# Designing a nanobody against a Pasteurella multocida DNA repair protein

The target is a DNA repair protein from Pasteurella multocida, possibly a single domain of it.

Target sequence: MFIQNLNKEQQSAFLFLAQELIKADGTLEKAEVAILETLKQQTFPDTTEKEIALDKLPQVFNTKIATNSALLELIAIAHADEQYHENEKSLISTYAQAFNVNQDTLFLLETWVKKQIELSKEAMQLLNQ

Starting nanobody, numbered sequentially rather than by an antibody scheme: QVQLQESGGGLVQAGGSLKLSCTASGLTFSIARMGWFRQIARKKREFVASIFADGAIINYLDSVKGRFIISRDDAKNTLYLQMNSLKPEDTAVYYCAASTRISFKNFESEFSYWGQGTQVTVSS

Every structure and outcome here is a computational prediction, and none comes from an experiment.

## Candidate 1: A56K

Does A56K, in CDR2, improve the binder's predicted affinity?

Prediction: Yes, affinity improves. Alanine only grazes target E86, and so does lysine. A positive charge near that glutamate may help at a distance, but no salt bridge appears. A56K joins the working design.

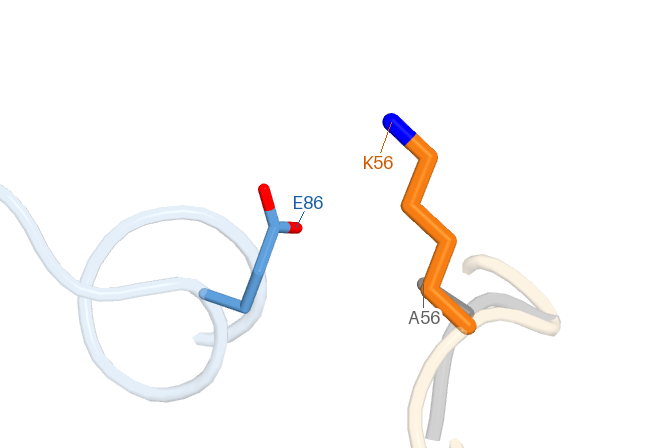
A56K beside target E86, with the old side chain in gray, the new one in orange and target residues in blue. In every panel, a dashed line is a polar contact in that particular model; a bond that most other predictions lack is treated as absent in the text.

## Candidate 2: Y113H

Will the target be bound less tightly after Y113H, in CDR3?

Prediction: No, about equally tightly. Neither ring makes lasting contact with the target, which probably explains the indifference. The working design keeps tyrosine.

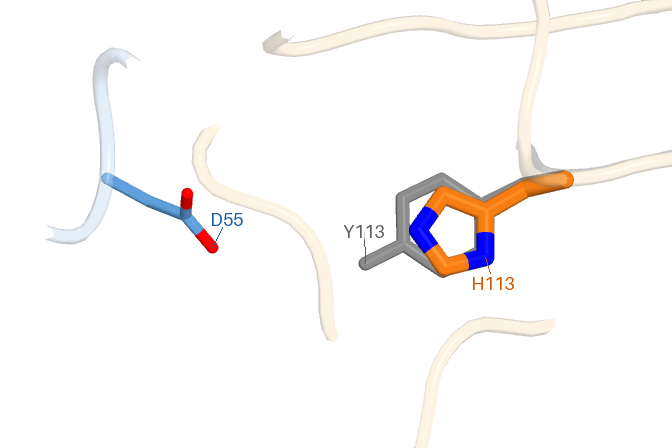
Y113H, shown with target D55.

## Candidate 3: I31V

Is the I31V variant, altered in CDR1, expected to keep, gain or lose binding?

Prediction: It is likely to lose binding. Both side chains rest against target L54, D55, Q97 and A98. Valine is one carbon shorter, so it may fill the same space less completely. Isoleucine stays.

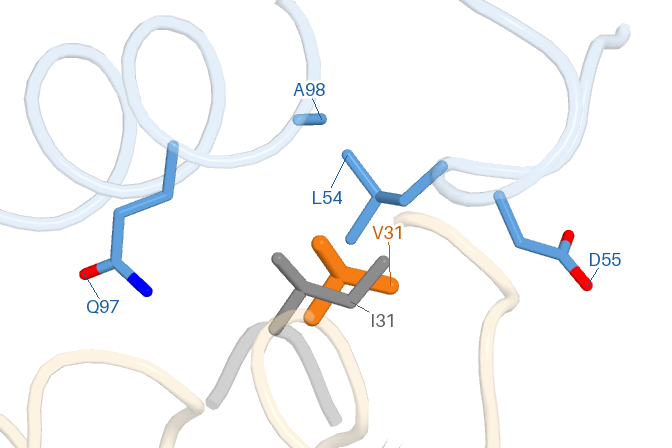
I31V among target L54, D55, Q97 and A98.

## Candidate 4: T28R

Is the T28R version, another CDR1 change, a better binder than the working design?

Prediction: Yes, it is the better binder. Threonine has no stable contact with the target. Arginine hydrogen-bonds to the backbone of target Q97 and A98, lies against A98 and also bonds to target N100.

Its length and hydrogen-bond donors seem well suited to this spot, where a helix gives way to a loop and backbone carbonyls are typically exposed. T28R is carried forward.

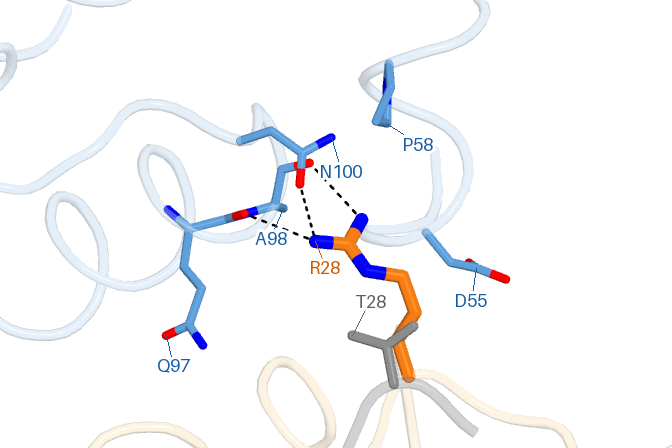
T28R with target D55, P58, Q97, A98 and N100.

## Candidate 5: R28E/R101T

Would R28E/R101T, spanning CDR1 and CDR3, be a step backward?

Prediction: Yes, binding worsens sharply. In the working design, binder R28 bonds to target Q97, A98 and N100, while binder R101 forms a salt bridge with target E51. The variant cannot be placed reliably on the target, so its contacts are unknown.

Glutamate cannot donate arginine's hydrogen bonds, and threonine cannot form a salt bridge. Either could matter, and both arginines stay.

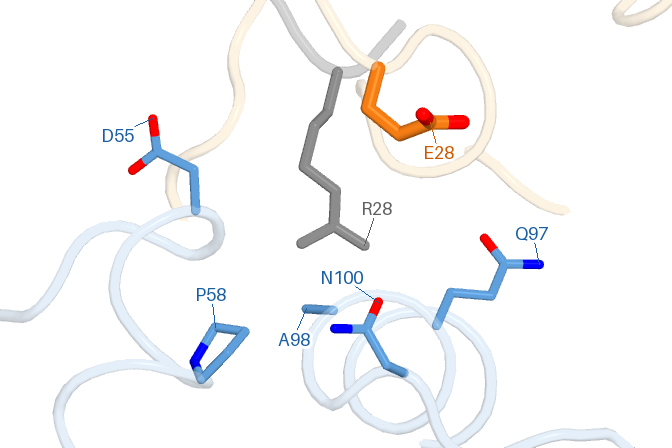
The R28E substitution, with target D55, P58, Q97, A98 and N100.

## Candidate 6: I31L

If the binder carried I31L, would its predicted binding get stronger?

Prediction: No, it would weaken greatly. Leucine meets the same target residues as isoleucine: L54, D55, Q97 and A98. Elsewhere, however, binder R28 loses its bond to the A98 backbone, and binder T100 loses its hydrogen bond and packing with target D55.

The two side chains are the same size but branch differently, so shape seems to matter here. I31 remains.

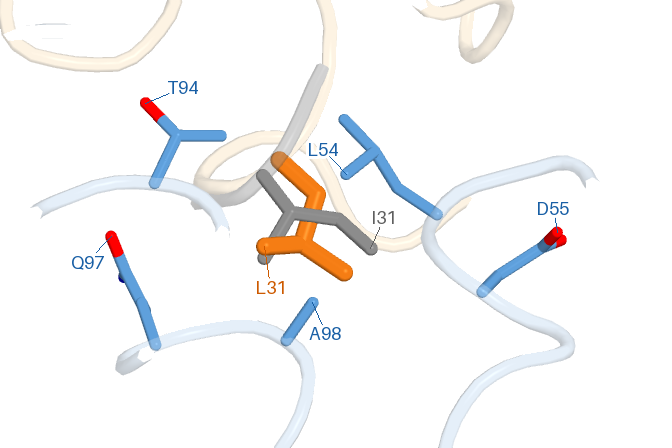
I31L among target L54, D55, T94, Q97 and A98.

## Candidate 7: F104Y

Does F104Y, in CDR3, improve predicted affinity?

Prediction: No, affinity drops steeply. Tyrosine keeps phenylalanine's packing against target A24, N87 and L91 and adds a hydrogen bond to the N87 backbone. Meanwhile, binder T100 loses its hydrogen bond and packing with target D55.

Accommodating the hydroxyl may shift the loop, costing more than the new bond returns. The working design keeps F104.

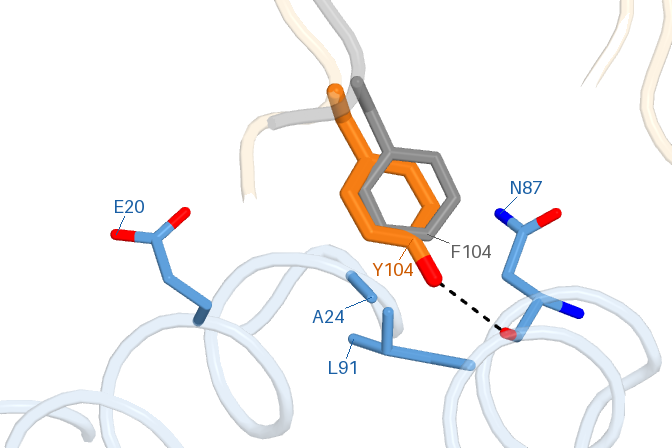
F104Y with target E20, A24, N87 and L91.

## Candidate 8: S30D/T100M

Will the target be bound less tightly after S30D/T100M?

Prediction: No, more tightly. In CDR1, aspartate keeps serine's hydrogen bond to target Q97 and now packs against that residue too. In CDR3, methionine gives up threonine's hydrogen bond to target D55 but still lies against it, and the backbone-to-backbone bond with target L54 persists.

Closer packing at Q97 or methionine's larger nonpolar surface could be responsible, but neither substitution is tried alone. Both enter the working design.

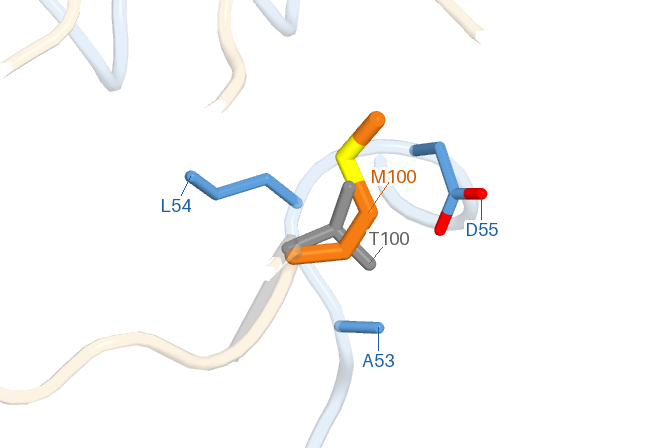
The T100M substitution, with target A53, L54 and D55.

## Candidate 9: F104I

Is the F104I variant expected to keep, gain or lose binding?

Prediction: It is likely to lose binding. Phenylalanine spans target A24, N87 and L91, whereas isoleucine reaches only A24. Binder I102 also trades its contact with target L91 for one with L17.

Being hydrophobic is apparently not enough, and the site seems to favor the breadth of a plain aromatic ring. F104 stays.

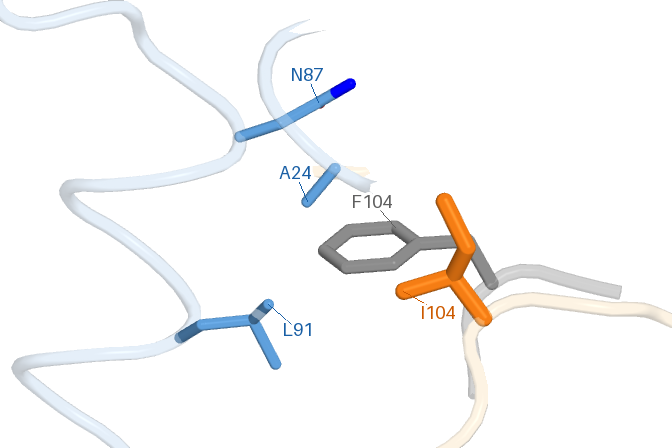
F104I with target A24, N87 and L91.

## Candidate 10: I102V

Is the I102V version, altered in CDR3, a better binder than the working design?

Prediction: No, they are on par. Both side chains nestle among target F16, E20, L54, L91 and Y95. This largely hydrophobic patch seems to tolerate the loss of a carbon, unlike the site around binder I31. The working design retains I102.

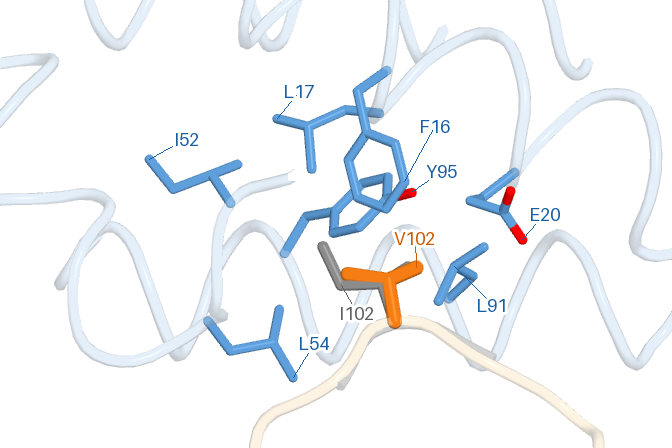
I102V among target F16, L17, E20, I52, L54, L91 and Y95.

## Candidate 11: R28E/F104S

Would R28E/F104S be a step backward?

Prediction: Yes, binding worsens greatly. No dependable bound arrangement emerges for this variant. It gives up the arginine that bonds to target Q97, A98 and N100, along with the ring that covers target A24, N87 and L91.

Acidic glutamate and small, polar serine look like poor stand-ins, though their effects cannot be separated. Neither is kept.

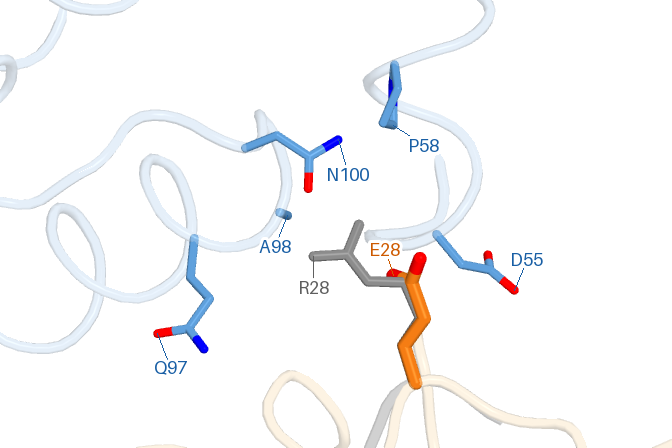
The R28E substitution, with target D55, P58, Q97, A98 and N100.

## Candidate 12: D54F/R101F

If the binder carried D54F/R101F, would its predicted binding get stronger?

Prediction: No, it would weaken instead. In CDR2, D54 hydrogen-bonds to and packs against target S90, while its replacement lies on target S93, T94 and Q97. At binder position 101, the salt bridge with target E51 gives way to packing on target E51, I52 and A53. Binder I102 also loses touch with target F16.

The added packing apparently fails to repay these losses, though neither substitution can be blamed alone. Both are set aside.

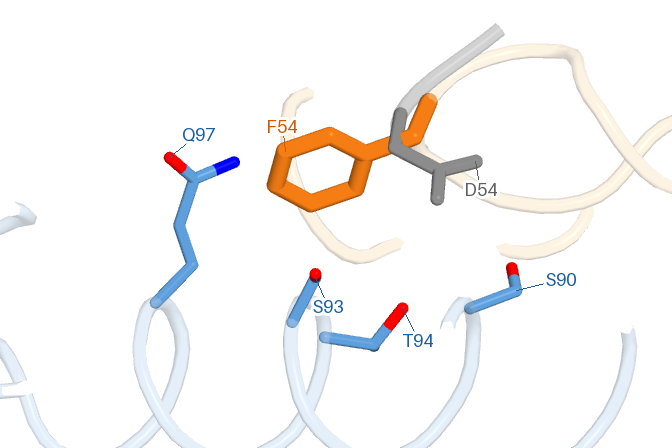
The D54F substitution, with target S90, S93, T94 and Q97.

## Candidate 13: M100R

Does M100R improve predicted affinity?

Prediction: No, affinity drops sharply. The backbone bond with target L54 survives, but arginine rests on target A53, whereas methionine rests on D55.

The nearby aspartate offers a charge partner, yet no salt bridge forms. Threonine and methionine can both pack on D55, so leaving it may be part of the cost. M100 stays.

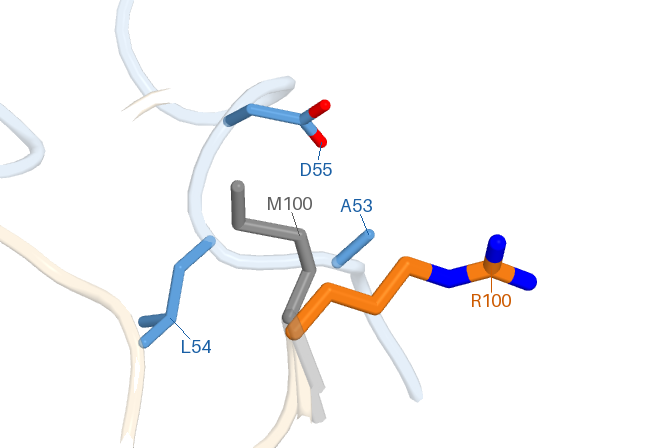
M100R with target A53, L54 and D55.

## Candidate 14: A53V

Will the target be bound less tightly after A53V, in CDR2?

Prediction: Yes, less tightly. Alanine just brushes target T94, while valine packs against it, and binder F52 gains contact with target L91. These gains do not explain the decline, although extra bulk may crowd the helix. Alanine is retained.

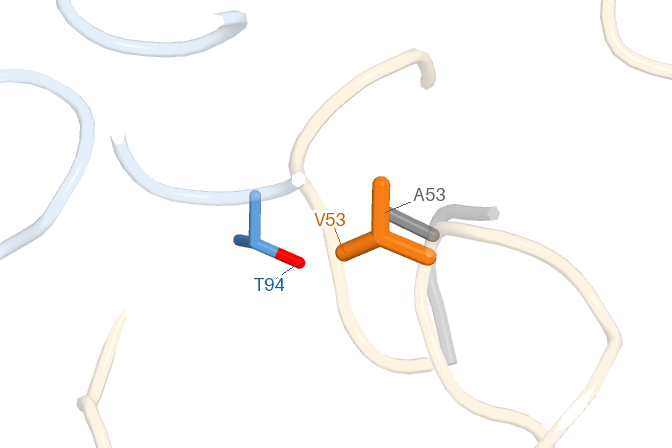
A53V beside target T94.

## Candidate 15: I57L/R101H

Is the I57L/R101H variant expected to keep, gain or lose binding?

Prediction: It is likely to lose a great deal. In CDR2, leucine lies on target N87 and S90, as isoleucine does. Histidine, shorter than arginine and mostly uncharged, makes only glancing contact with target E51.

The lost salt bridge is the more visible suspect, but leucine's different shape may contribute. Neither substitution is adopted.

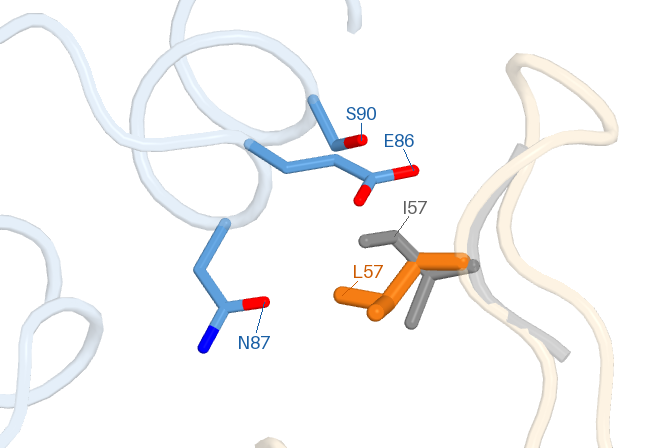
The I57L substitution, with target E86, N87 and S90.

## Candidate 16: I31A

Is the I31A version a better binder than the working design?

Prediction: No, it is a far poorer binder. Alanine keeps isoleucine's contact with target A98 but no longer reaches L54, D55 or Q97. Binder D30 loses its hydrogen bond to Q97, while binder D54 picks up contact with target S93.

Together with valine and leucine, this suggests that the site needs both isoleucine's volume and its shape. I31 stays.

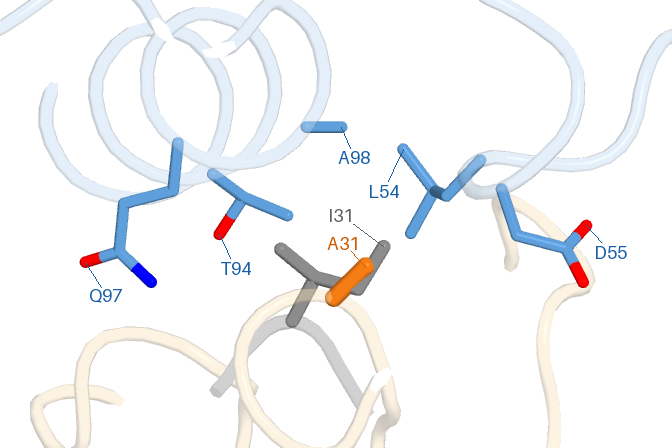
I31A among target L54, D55, T94, Q97 and A98.

## Candidate 17: A53K

Would A53K be a step backward?

Prediction: Yes, binding worsens greatly. Where alanine only skims target T94, lysine packs on target S93, T94 and Q97 and hydrogen-bonds to S93 and Q97. Binder D54 stops packing on target S90.

As with valine, more contact accompanies weaker predicted binding. The position may have little spare room, and partly burying a charge could add to the cost. Alanine remains.

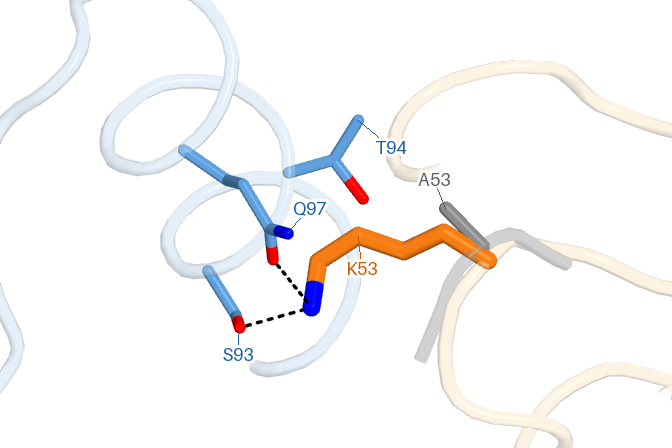
A53K with target S93, T94 and Q97.

## Candidate 18: I57K

If the binder carried I57K, would its predicted binding get stronger?

Prediction: No, it would weaken. Isoleucine sits against target N87 and S90, which lysine scarcely reaches, and no salt bridge forms with nearby target E86. Lost packing is the likely cause, so I57 stays.

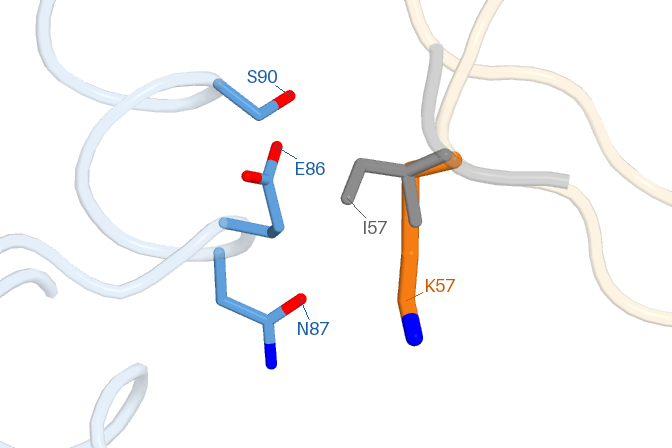
I57K with target E86, N87 and S90.

## What this target wants from a binder

The best design overall carries T28R/S30D/A56K/T100M. It is predicted to bind far better than the starting nanobody, with a confidently modelled interface.

Final sequence: QVQLQESGGGLVQAGGSLKLSCTASGLRFDIARMGWFRQIARKKREFVASIFADGKIINYLDSVKGRFIISRDDAKNTLYLQMNSLKPEDTAVYYCAASMRISFKNFESEFSYWGQGTQVTVSS

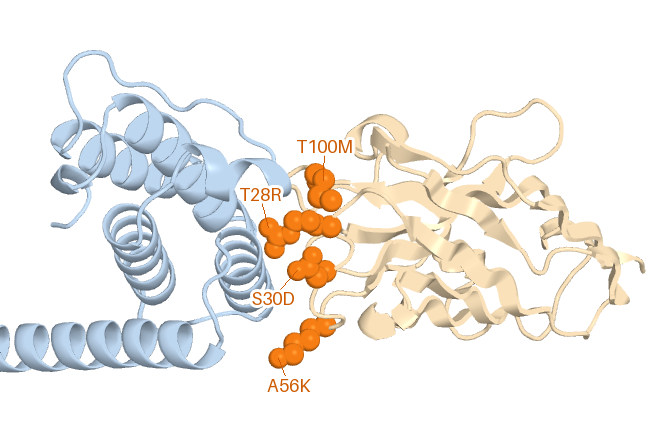
The whole final complex, with the target in pale blue, the binder in pale orange and side chains that differ from the start as orange spheres.

In CDR1, the predictions favor arginine at binder position 28, donating hydrogen bonds around target Q97, A98 and N100. At 31 they favor isoleucine, fitted against target L54, D55, Q97 and A98. Binder D30, which bonds to Q97, is favored jointly with M100 in CDR3.

In CDR2, they favor a small side chain at 53, isoleucine at 57 against target N87 and S90, and lysine at 56 near target E86. Binder D54 supplies a hydrogen bond to S90, though its contribution is never isolated.

In CDR3, they favor phenylalanine at 104 over target A24, N87 and L91, and isoleucine or valine at 102 in the hydrophobic patch. Binder M100 pairs its backbone with target L54 and packs on D55. The salt bridge from binder R101 to target E51 looks worth keeping, although every variant lacking it also carries another substitution.

The predictions argue against resizing or reshaping binder I31, enlarging binder A53, replacing F104, and placing arginine at 100 or lysine at 57. They also caution against judging a substitution by its new contacts alone, since these can come with losses elsewhere in the interface.